Biochemist: The target is an RNA-binding protein from Cytophagales, or possibly one domain of it. The site is mostly helical and mixes greasy side chains with acidic and basic ones. How does an antibody Fv cover the nonpolar parts without stranding a charge?

Structural biologist: We can look swap by swap. All the structures and binding effects here are model predictions, and experiments might show something different.

Biochemist: The target sequence is: MLKSFNIEQKFNETNLINSWERVMGLAIAKRTTKIYIKDKKLYVHLSSAPLRHELNMSKNKILVLLAKEFGQPIVNEVILL

The starting Fv is: VH: QVQLVQSGAEVKKPGASVKVSCKASGYLFTVSEAHWVRQAPGQRPEWMGWIEIMDGETKYSQKFQDRVNLTRDTSASTVFMELINLRFEDTAIYYCIRDANGDPWGQGTLVTVSS VL: EIVLTQSPLSLPVTLGQPASISCRSSQDLLDEDGNTLLNWFQQRPGQSPRRLIYKASLRDSGVPDRFSGSGSGTDFTLRISRVEAEDIGVYYCMQYYDDPTTFGQGTRLEIK

Computed backbone of the complex, before any changes:
Amino acid sequence: MLKSFNIEQKFNETNLINSWERVMGLAIAKRTTKIYIKDKKLYVHLSSAPLRHELNMSKNKILVLLAKEFGQPIVNEVILL
Amino acid sequence: QVQLVQSGAEVKKPGASVKVSCKASGYLFTVSEAHWVRQAPGQRPEWMGWIEIMDGETKYSQKFQDRVNLTRDTSASTVFMELINLRFEDTAIYYCIRDANGDPWGQGTLVTVSS
Amino acid sequence: EIVLTQSPLSLPVTLGQPASISCRSSQDLLDEDGNTLLNWFQQRPGQSPRRLIYKASLRDSGVPDRFSGSGSGTDFTLRISRVEAEDIGVYYCMQYYDDPTTFGQGTRLEIK
């Protein structure tokens, strides 16, 4: 099955993790244990409570950075777990 | 877009010190690491150390640990690399880098040590 | 520390022809999450290095598809399918598996 490279890569968990690393950097990616999109929300599981706290204060900035990376807003909320 | 912009070229005498700045934009600076490498003419890049922006924790290469100091100003989204007691062999281009995986690099700062 | 050995160190090529650069690591670079922590960089004359390939085989954003990375374990390859004039420069492999981060010696790619 041939799928649009850009769209399907954005939903593939492996590609999502790599895009997350590219957008947010290696330090955050190393502390990310699970990431996925469901119902237009980005769910990010973090192994660091201090990091989770910092990112909770920056959710709007994260949304802006993700929209720039994907060329469109693919999620409307970030859920940090 | 993610950018790292470094301060301008420096000419120093042996025994002096240099402090290179690196201003970050386009990413969440406070939850990142900043790495520093240098590249002498015709040589491979050489890692000097890193600083974790959130808490200021540093790690230095054994070669440089007595002469390098990494600091940050979180409010200015800026990191600094200071190298003291400069020698002729410290002549190199000094780069800041976001995180260990090298994306992106600053434009580089040429430090020339000459008498 | 981890030693990276590149070959060749000098690579003259004809425009439009393929080029291949090897990097050998002194140890396996595979992490516990299944990622191989080896990147490839291009340094054009007078410029800072630019990341081309990360995690051994993933092409960075904006990198032409004529560049590809492959390999596993300790042996890695950067391939350029058709060399263009803008590809002149030095190519480095780099590992970030363990501190300190280390680089290969570099491969200077030149047009014949």
């Amino acid at each position: 099955m041939l799928k649009s490279f850009n769209i399907e890569q954005k939903f593939n968990e492996t590609n999502l993790i790599n895009s997350w690393e590219r957008v947010m950097g290696l330090a955050i990616a190393k502390r990310t244990t699970k990431i996925y999109i469901k119902d237009k929300k980005l769910y990010v599981h973090l192994s660091s409570a201090p990091l989770r706290h910092e990112l909770n204060m920056s959710k709007n900035k994260i949304l802006v950075l993700l929209a720039k990376e994907f060329g469109q807003p693919i999620v409307n909320e970030v859920i940090l777990l | 877009q993610v950018q790292l912009v470094q301060s301008g070229a420096e000419v120093k005498k042996p025994g002096a010190s240099v402090k290179v700045s690196c201003k970050a934009s386009g990413y969440l600076f406070t939850v990142s690491e900043a790495h520093w490498v240098r590249q002498a003419p015709g040589q491979r890049p050489e890692w000097m150390g890193w600083i974790e922006i959130m808490d200021g924790e540093t790690k230095y290469s054994q070669k440089f640990q007595d002469r390098v100091n990494l600091t940050r100003d979180t409010s200015a989204s800026t990191v600094f690399m200071e190298l003291i007691n400069l020698r002729f062999e410290d002549t190199a281009i000094y780069y800041c880098i976001r995180d260990a995986n090298g994306d992106p690099w600053g434009q580089g700062t040429l430090v020339t040590v000459s008498s | 520390e981890i030693v990276l050995t590149q070959s060749p160190l000098s690579l003259p090529v004809t425009l439009g022809q393929p080029a291949s650069i090897s990097c050998r690591s002194s140890q396996d670079l595979l992490d516990e999450d299944g990622n191989t922590l080896l990147n490839w960089f291009q340094q054009r004359p007078g410029q800072s290095p630019r990341r081309l390939i990360y995690k051994a085989s993933l092409r960075d954003s904006g990198v032409p598809d004529r560049f590809s990375g492959s390999g596993s374990g300790t042996d890695f390859t950067l391939r350029i399918s058709r060399v263009e004039a803008e590809d002149i420069g030095v190519y480095y492999c780099m590992q970030y598996y363990d501190d300190p981060t280390t680089f290969g010696q570099g491969t200077r790619l030149e047009i014949k």

Numbering is sequential along each chain. Binder residues are marked VH or VL, unmarked ones belong to the target, and the reference is the best design so far. What about VH Y27F, in CDR-H1, where the tyrosine grazes Lys61?

Structural biologist: It ties with the reference. The phenylalanine makes no lasting contact, though VH Val31 picks up Leu55 and VH Met54 picks up Pro50. The hydroxyl seems dispensable, but the reference stays as it is.

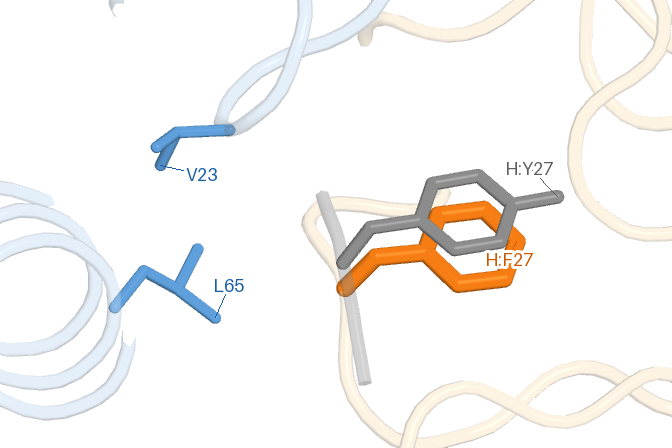
VH Y27F near Val23 and Leu65, with the old side chain in gray, the new one in orange and target residues in blue. These views use one predicted model apiece and draw its polar contacts as dashes; the text counts only contacts that most of the models share.

Biochemist: VL L58F changes a CDR-L2 leucine that rests on Asn18.

Structural biologist: The score is essentially unchanged. The ring lies against Thr14 instead, apparently trading one modest contact for another.

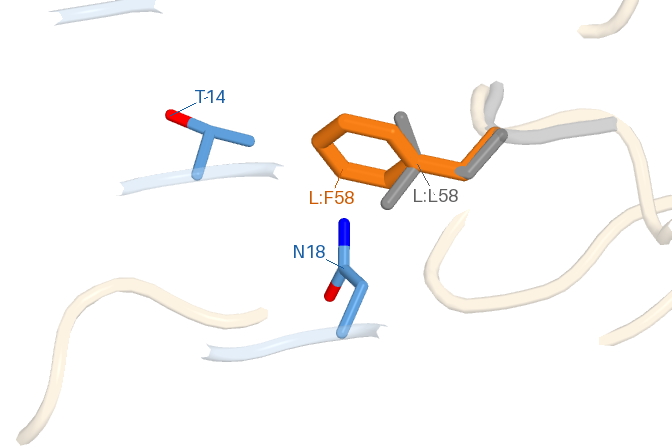
VL L58F with the target's Thr14 and Asn18.

Biochemist: And VL Y97L? That CDR-L3 tyrosine has no persistent contact with the target.

Structural biologist: Another tie. The leucine also stays clear, which probably explains the indifference, although VH Met54 again finds Pro50.

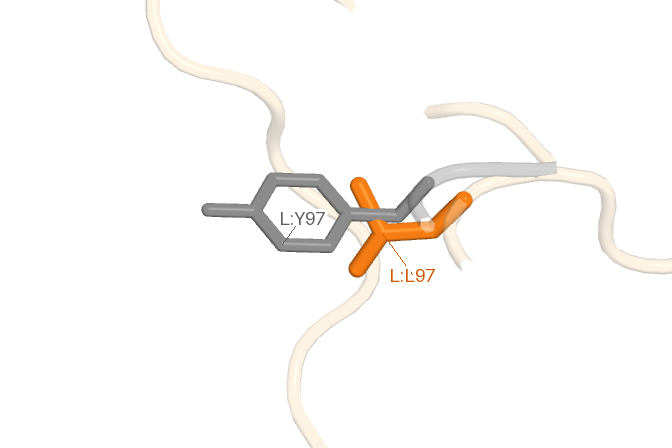
VL Y97L, with no target residue close enough to draw.

Biochemist: VH E33D shortens a CDR-H1 acid that sits against Ala27.

Structural biologist: It comes out level in silico. Aspartate keeps the charge but only brushes Ala27, so that packing appears to matter little here.

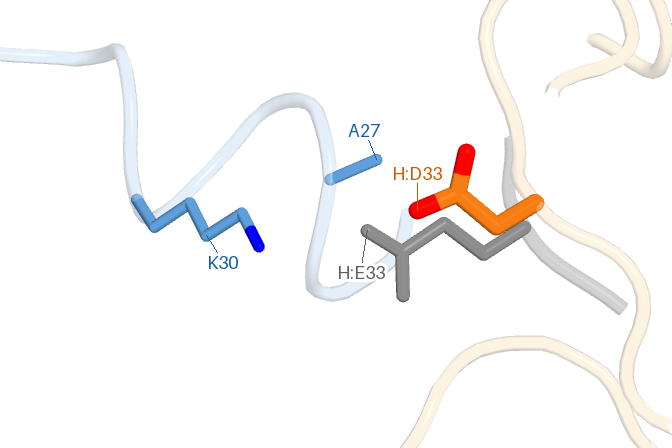
VH E33D with Ala27 and Lys30 of the target.

Biochemist: Take VH L28I + VL Y54F + VL T101I. VH Leu28, in CDR-H1, packs against Met24, Ser58 and Lys61. The framework residue VL Tyr54 skims Asn18, and VL Thr101, in CDR-L3, holds no contact.

Structural biologist: This mutant is superior by the score and becomes the reference. VH Ile28 meets Met24, Leu55 and Ser58, VL Phe54 lies on Glu21 and Arg22, and VL Ile101 remains off the target. New hydrogen bonds join VH Asp99 to the Ala27 backbone and the VL Arg59 backbone to Arg22. Isoleucine may fit the nonpolar patch better, and a ring without a hydroxyl may settle more easily on the aliphatic stems of charged residues. The swaps come together, so none can take the credit alone.

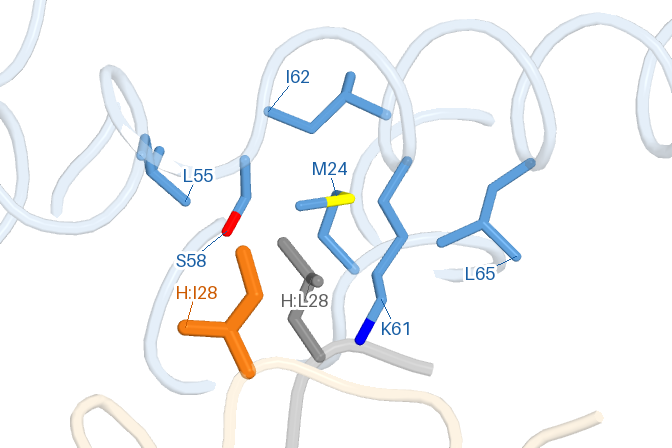
VH L28I among the target's Met24, Leu55, Ser58, Lys61, Ile62 and Leu65.

Biochemist: How about VH G26M + VL F54S + VL L58K? VH Gly26, in CDR-H1, just reaches Leu65, VL Phe54 covers Glu21 and Arg22, and VL Leu58 touches Asn18.

Structural biologist: It underperforms in silico. The methionine reaches Lys68, but the serine loses hold of the target and the lysine only grazes Asn18. Among other shifts, the hydrogen bonds from VL Lys55 to Asn18 and VH Asp99 to Ala27 disappear. Weaker packing along that helix is a plausible cause, though the swaps aren't separated.

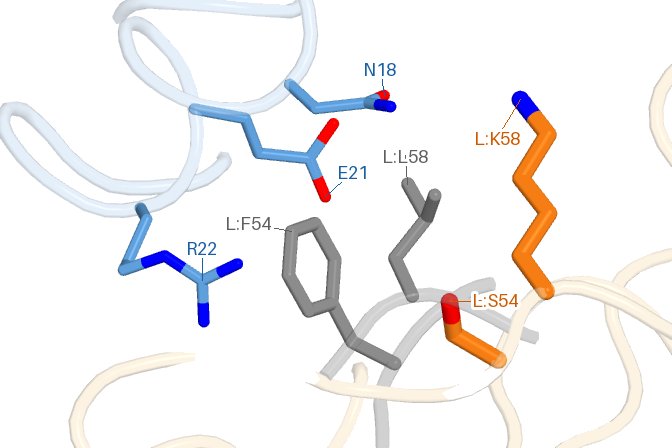
VL F54S + VL L58K beside Asn18, Glu21 and Arg22.

Biochemist: VH M54L replaces the CDR-H2 methionine lying on Pro50.

Structural biologist: The two are comparable by the score. Leucine keeps Pro50 and adds Glu54, while VH Asp99 touches Gly25. Either nonpolar side chain seems to serve, and methionine stays.

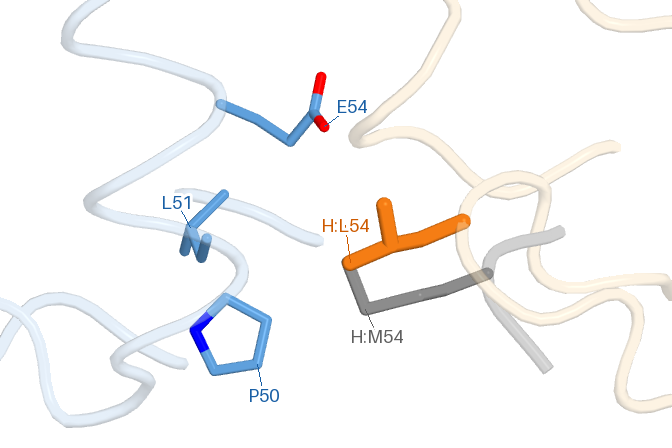
VH M54L with the target's Pro50, Leu51 and Glu54.

Biochemist: VH N101G removes a CDR-H3 side chain that hydrogen-bonds to Glu21 and packs against Leu26.

Structural biologist: There is no appreciable change. Glycine hardly reaches Leu26, and the hydrogen bond from VH Thr30 to Glu54 goes too. Exposed hydrogen bonds compete with water, so perhaps these contribute little overall.

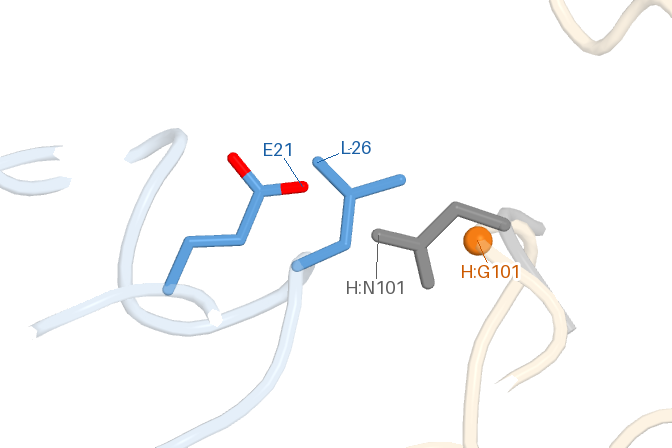
VH N101G next to Glu21 and Leu26.

Biochemist: What happens with VH E52N? The CDR-H2 glutamate forms a salt bridge with Arg31.

Structural biologist: It scores on a par with the reference. Asparagine makes only glancing contact with Arg31. Elsewhere some contacts vanish, including the VH Asp99 bond to Ala27, while VH Arg98 gains one to the Arg22 backbone. The salt bridge looks expendable, or the rearrangement offsets its loss.

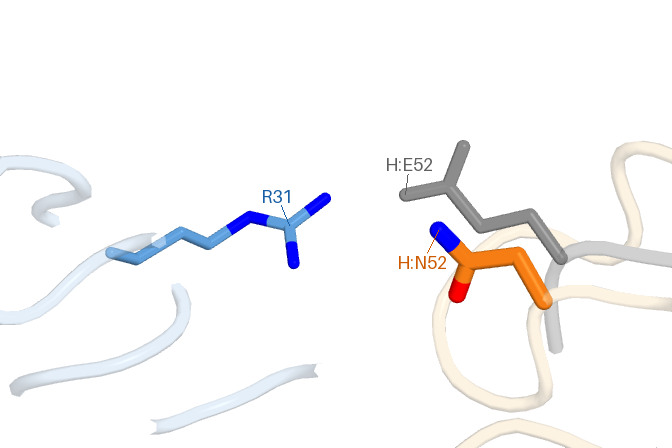
VH E52N facing the target's Arg31.

Biochemist: VH V31A trims a CDR-H1 valine that contacts the target's Ile28, Leu51 and Glu54.

Structural biologist: Alanine outperforms valine in silico, and this mutant is the new reference. It retains only the contact with the target's Ile28, so added packing at this position is not the explanation. The branched valine may crowd the spot, with a methyl group letting the loop sit more comfortably.

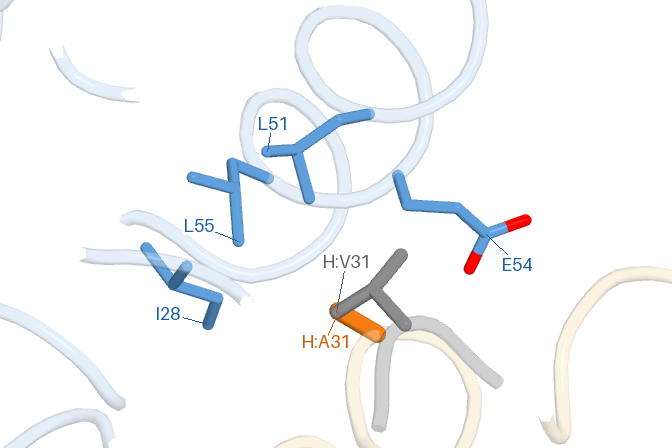
VH V31A with the target's Ile28, Leu51, Glu54 and Leu55.

Biochemist: Consider VH I28W + VH D99Q + VH N101G. VH Ile28 now lies on Leu55, Ser58 and Ile62. In CDR-H3, VH Asp99 packs against Leu26 and Ala27 and hydrogen-bonds to their backbone, while VH Asn101 engages Glu21 and Leu26.

Structural biologist: That is far inferior by the score, and the prediction gives no reliable binding arrangement from which to read contacts. Tryptophan could be too bulky, and glutamine lacks the charge and short reach that suit aspartate to backbone NH groups. The glycine swap alone is neutral in the earlier reference, which casts suspicion on the other two without settling it.

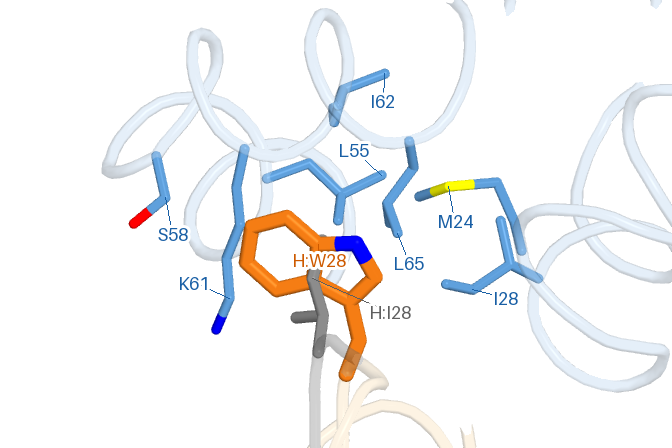
VH I28W amid the target's Met24, Ile28, Leu55, Ser58, Lys61, Ile62 and Leu65.

Biochemist: And VH A31V + VH M54L + VL F54Y? VH Ala31 touches the target's Ile28, VH Met54 covers Pro50 and Glu54, and VL Phe54 rests on Glu21 and Arg22.

Structural biologist: The combination underperforms in silico. Valine adds Leu51, Glu54 and Leu55, and leucine keeps the methionine's partners, but tyrosine only skims Asn18 and Arg22. CDR-H1 gains contacts with Met24 and Lys61, yet VH Asp99 lets go of Ala27 and VL Arg59 of Arg22. This fits the earlier preference for alanine, and the tyrosine may add to the cost.

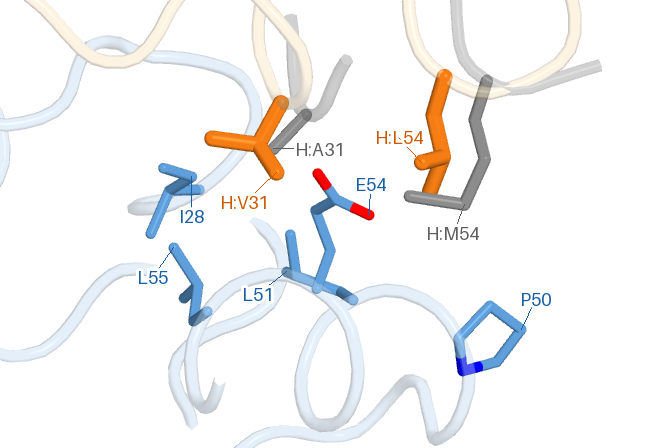
VH A31V + VH M54L with the target's Ile28, Pro50, Leu51, Glu54 and Leu55.

Biochemist: VL Y96F takes the hydroxyl off a CDR-L3 ring that packs against Leu26.

Structural biologist: By the score, phenylalanine is inferior. It still meets Leu26, VH Asp99 gains Gly25, and the VL Arg59 backbone bond to Arg22 is lost. The hydroxyl may help position neighbouring groups, but the ring's own contacts don't explain the drop.

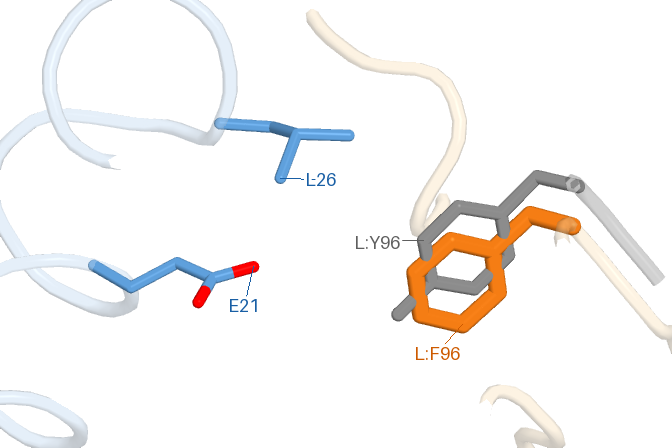
VL Y96F near Glu21 and Leu26.

Biochemist: VH R98E reverses a charge at the base of CDR-H3. The arginine lightly touches Arg22, Val23, Met24 and Gly25.

Structural biologist: It underperforms in silico by a wide margin. Glutamate makes no lasting contact, and VL Ser61 loses its hydrogen bond to Glu69, though VH Ile28 gains Glu54. Such light contacts hardly account for so large a fall. Arginine might support the loop's shape, or complement the backbone carbonyls exposed where that target helix ends.

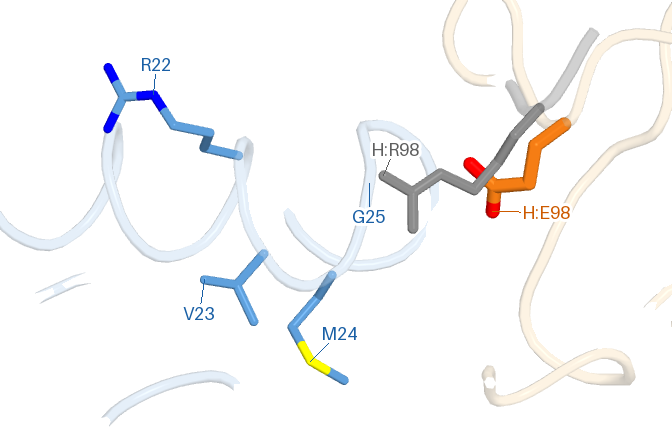
VH R98E beside Arg22, Val23, Met24 and Gly25.

Biochemist: What of VH T30R? This CDR-H1 threonine packs against Glu54 and hydrogen-bonds to it.

Structural biologist: Arginine is superior by the score, so it joins the reference. It keeps the packing and forms a salt bridge with Glu54. A long side chain with a positive tip probably suits both the glutamate's stem and its carboxylate.

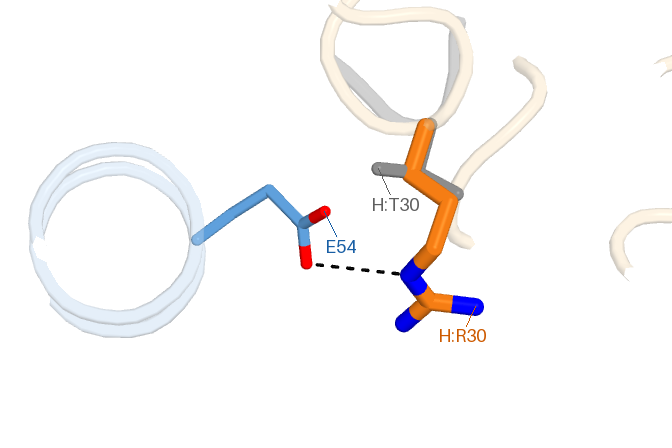
VH T30R with the target's Glu54.

Biochemist: VH D55Y puts a ring in CDR-H2, where the aspartate has no stable contact with the target.

Structural biologist: This mutant underperforms in silico. Tyrosine reaches Pro50, but the salt bridge between VH Glu52 and Arg31 breaks, and VH Asp99 shifts its packing from Ala27 to Gly25. Since that bridge seems expendable in VH E52N, a wider disturbance of the fit may be responsible.

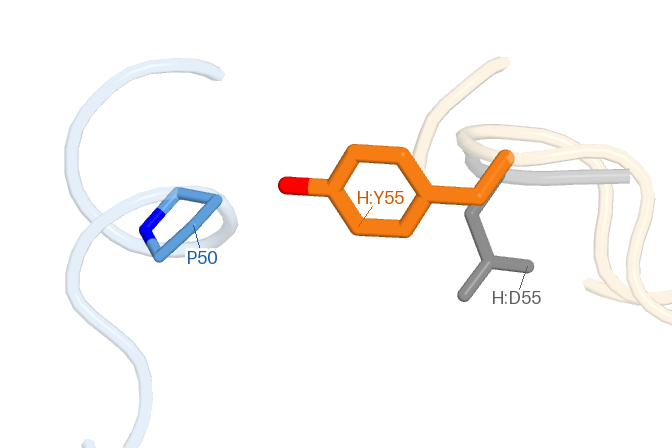
VH D55Y next to the target's Pro50.

Biochemist: VH R98N puts a neutral amide in place of the arginine that brushes Arg22 through Gly25.

Structural biologist: The result is far inferior by the score. Asparagine has no sustained contact, VH Met54 slides from Glu54 to Leu51, and VH Asp99 moves from Ala27 to Gly25. Repulsion of an acid therefore can't explain both losses at this position. The likelier cause is the missing arginine, with its length and positive charge.

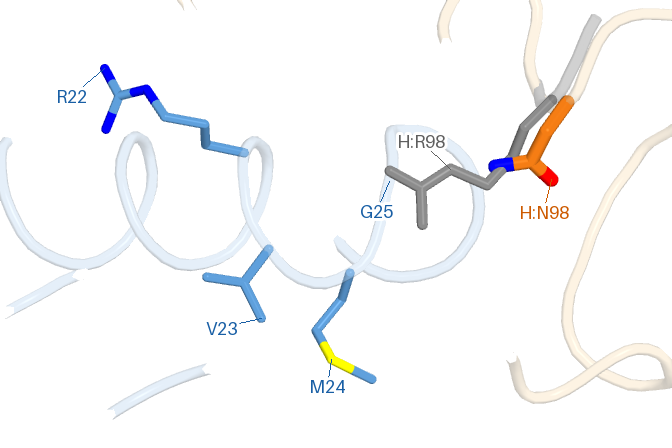
VH R98N with Arg22, Val23, Met24 and Gly25.

Biochemist: And VL F54Y + VL L58N + VL I101V? VL Phe54 lies on Glu21 and Arg22, VL Leu58 meets Asn18, and VL Ile101 is off the target.

Structural biologist: It underperforms the reference in silico. Tyrosine moves over to Asn18, which the asparagine scarcely touches, and valine makes no contact. Despite a few new contacts elsewhere, VH Asp99 loses Ala27 and VH Ile28 loses Ser58. Both mutants that restore this tyrosine fall back, suggesting that phenylalanine is preferred, though neither isolates it.

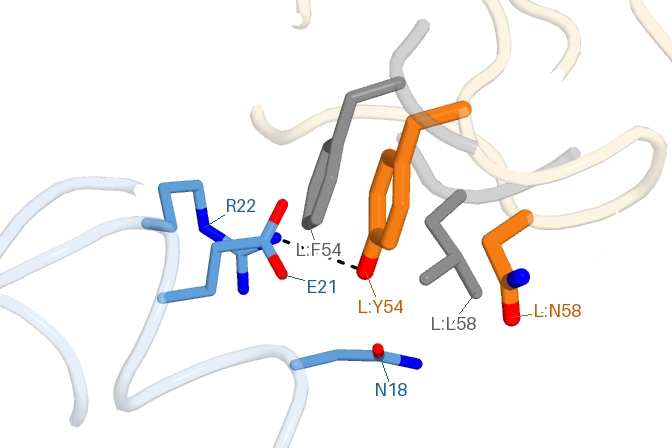
VL F54Y + VL L58N near Asn18, Glu21 and Arg22.

Biochemist: Which design is best overall?

Structural biologist: The one carrying VH L28I + VH T30R + VH V31A + VL Y54F + VL T101I. It is far superior to the start by the score, and its interface is predicted with confidence.

Its sequence is: VH: QVQLVQSGAEVKKPGASVKVSCKASGYIFRASEAHWVRQAPGQRPEWMGWIEIMDGETKYSQKFQDRVNLTRDTSASTVFMELINLRFEDTAIYYCIRDANGDPWGQGTLVTVSS VL: EIVLTQSPLSLPVTLGQPASISCRSSQDLLDEDGNTLLNWFQQRPGQSPRRLIFKASLRDSGVPDRFSGSGSGTDFTLRISRVEAEDIGVYYCMQYYDDPITFGQGTRLEIK

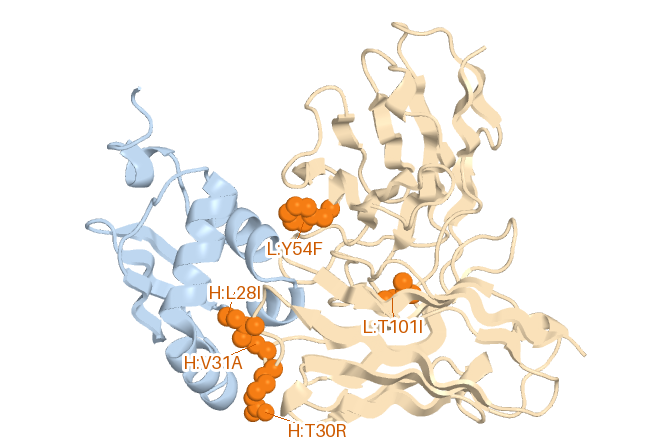
The final complex, with the target in pale blue, the binder in pale orange and the side chains that differ from the start as orange spheres.

Biochemist: So what does this target want from a binder?

Structural biologist: In CDR-H1, the predictions favor a medium-sized nonpolar residue at VH 28 against Leu55, Ser58 and Ile62, arginine at VH 30 for Glu54, and a small side chain at VH 31. In CDR-H3, they favor keeping VH Arg98, and probably VH Asp99 on the backbone of Leu26 and Ala27. They also favor VL Tyr96 against Leu26 and VL Phe54 over Glu21 and Arg22, although the evidence for VH 28, VH 99 and VL 54 comes only from combined swaps.

The modelled interface also pairs VL Lys55 with Glu21, VH Glu33 with Lys30 and VH Glu52 with Arg31, though that last pair seems negotiable, as does VH Asn101. The predictions argue against replacing VH Arg98, removing the VL Tyr96 hydroxyl, or adding bulk at VH 31 or VH 55, even when the larger side chain touches more of the target.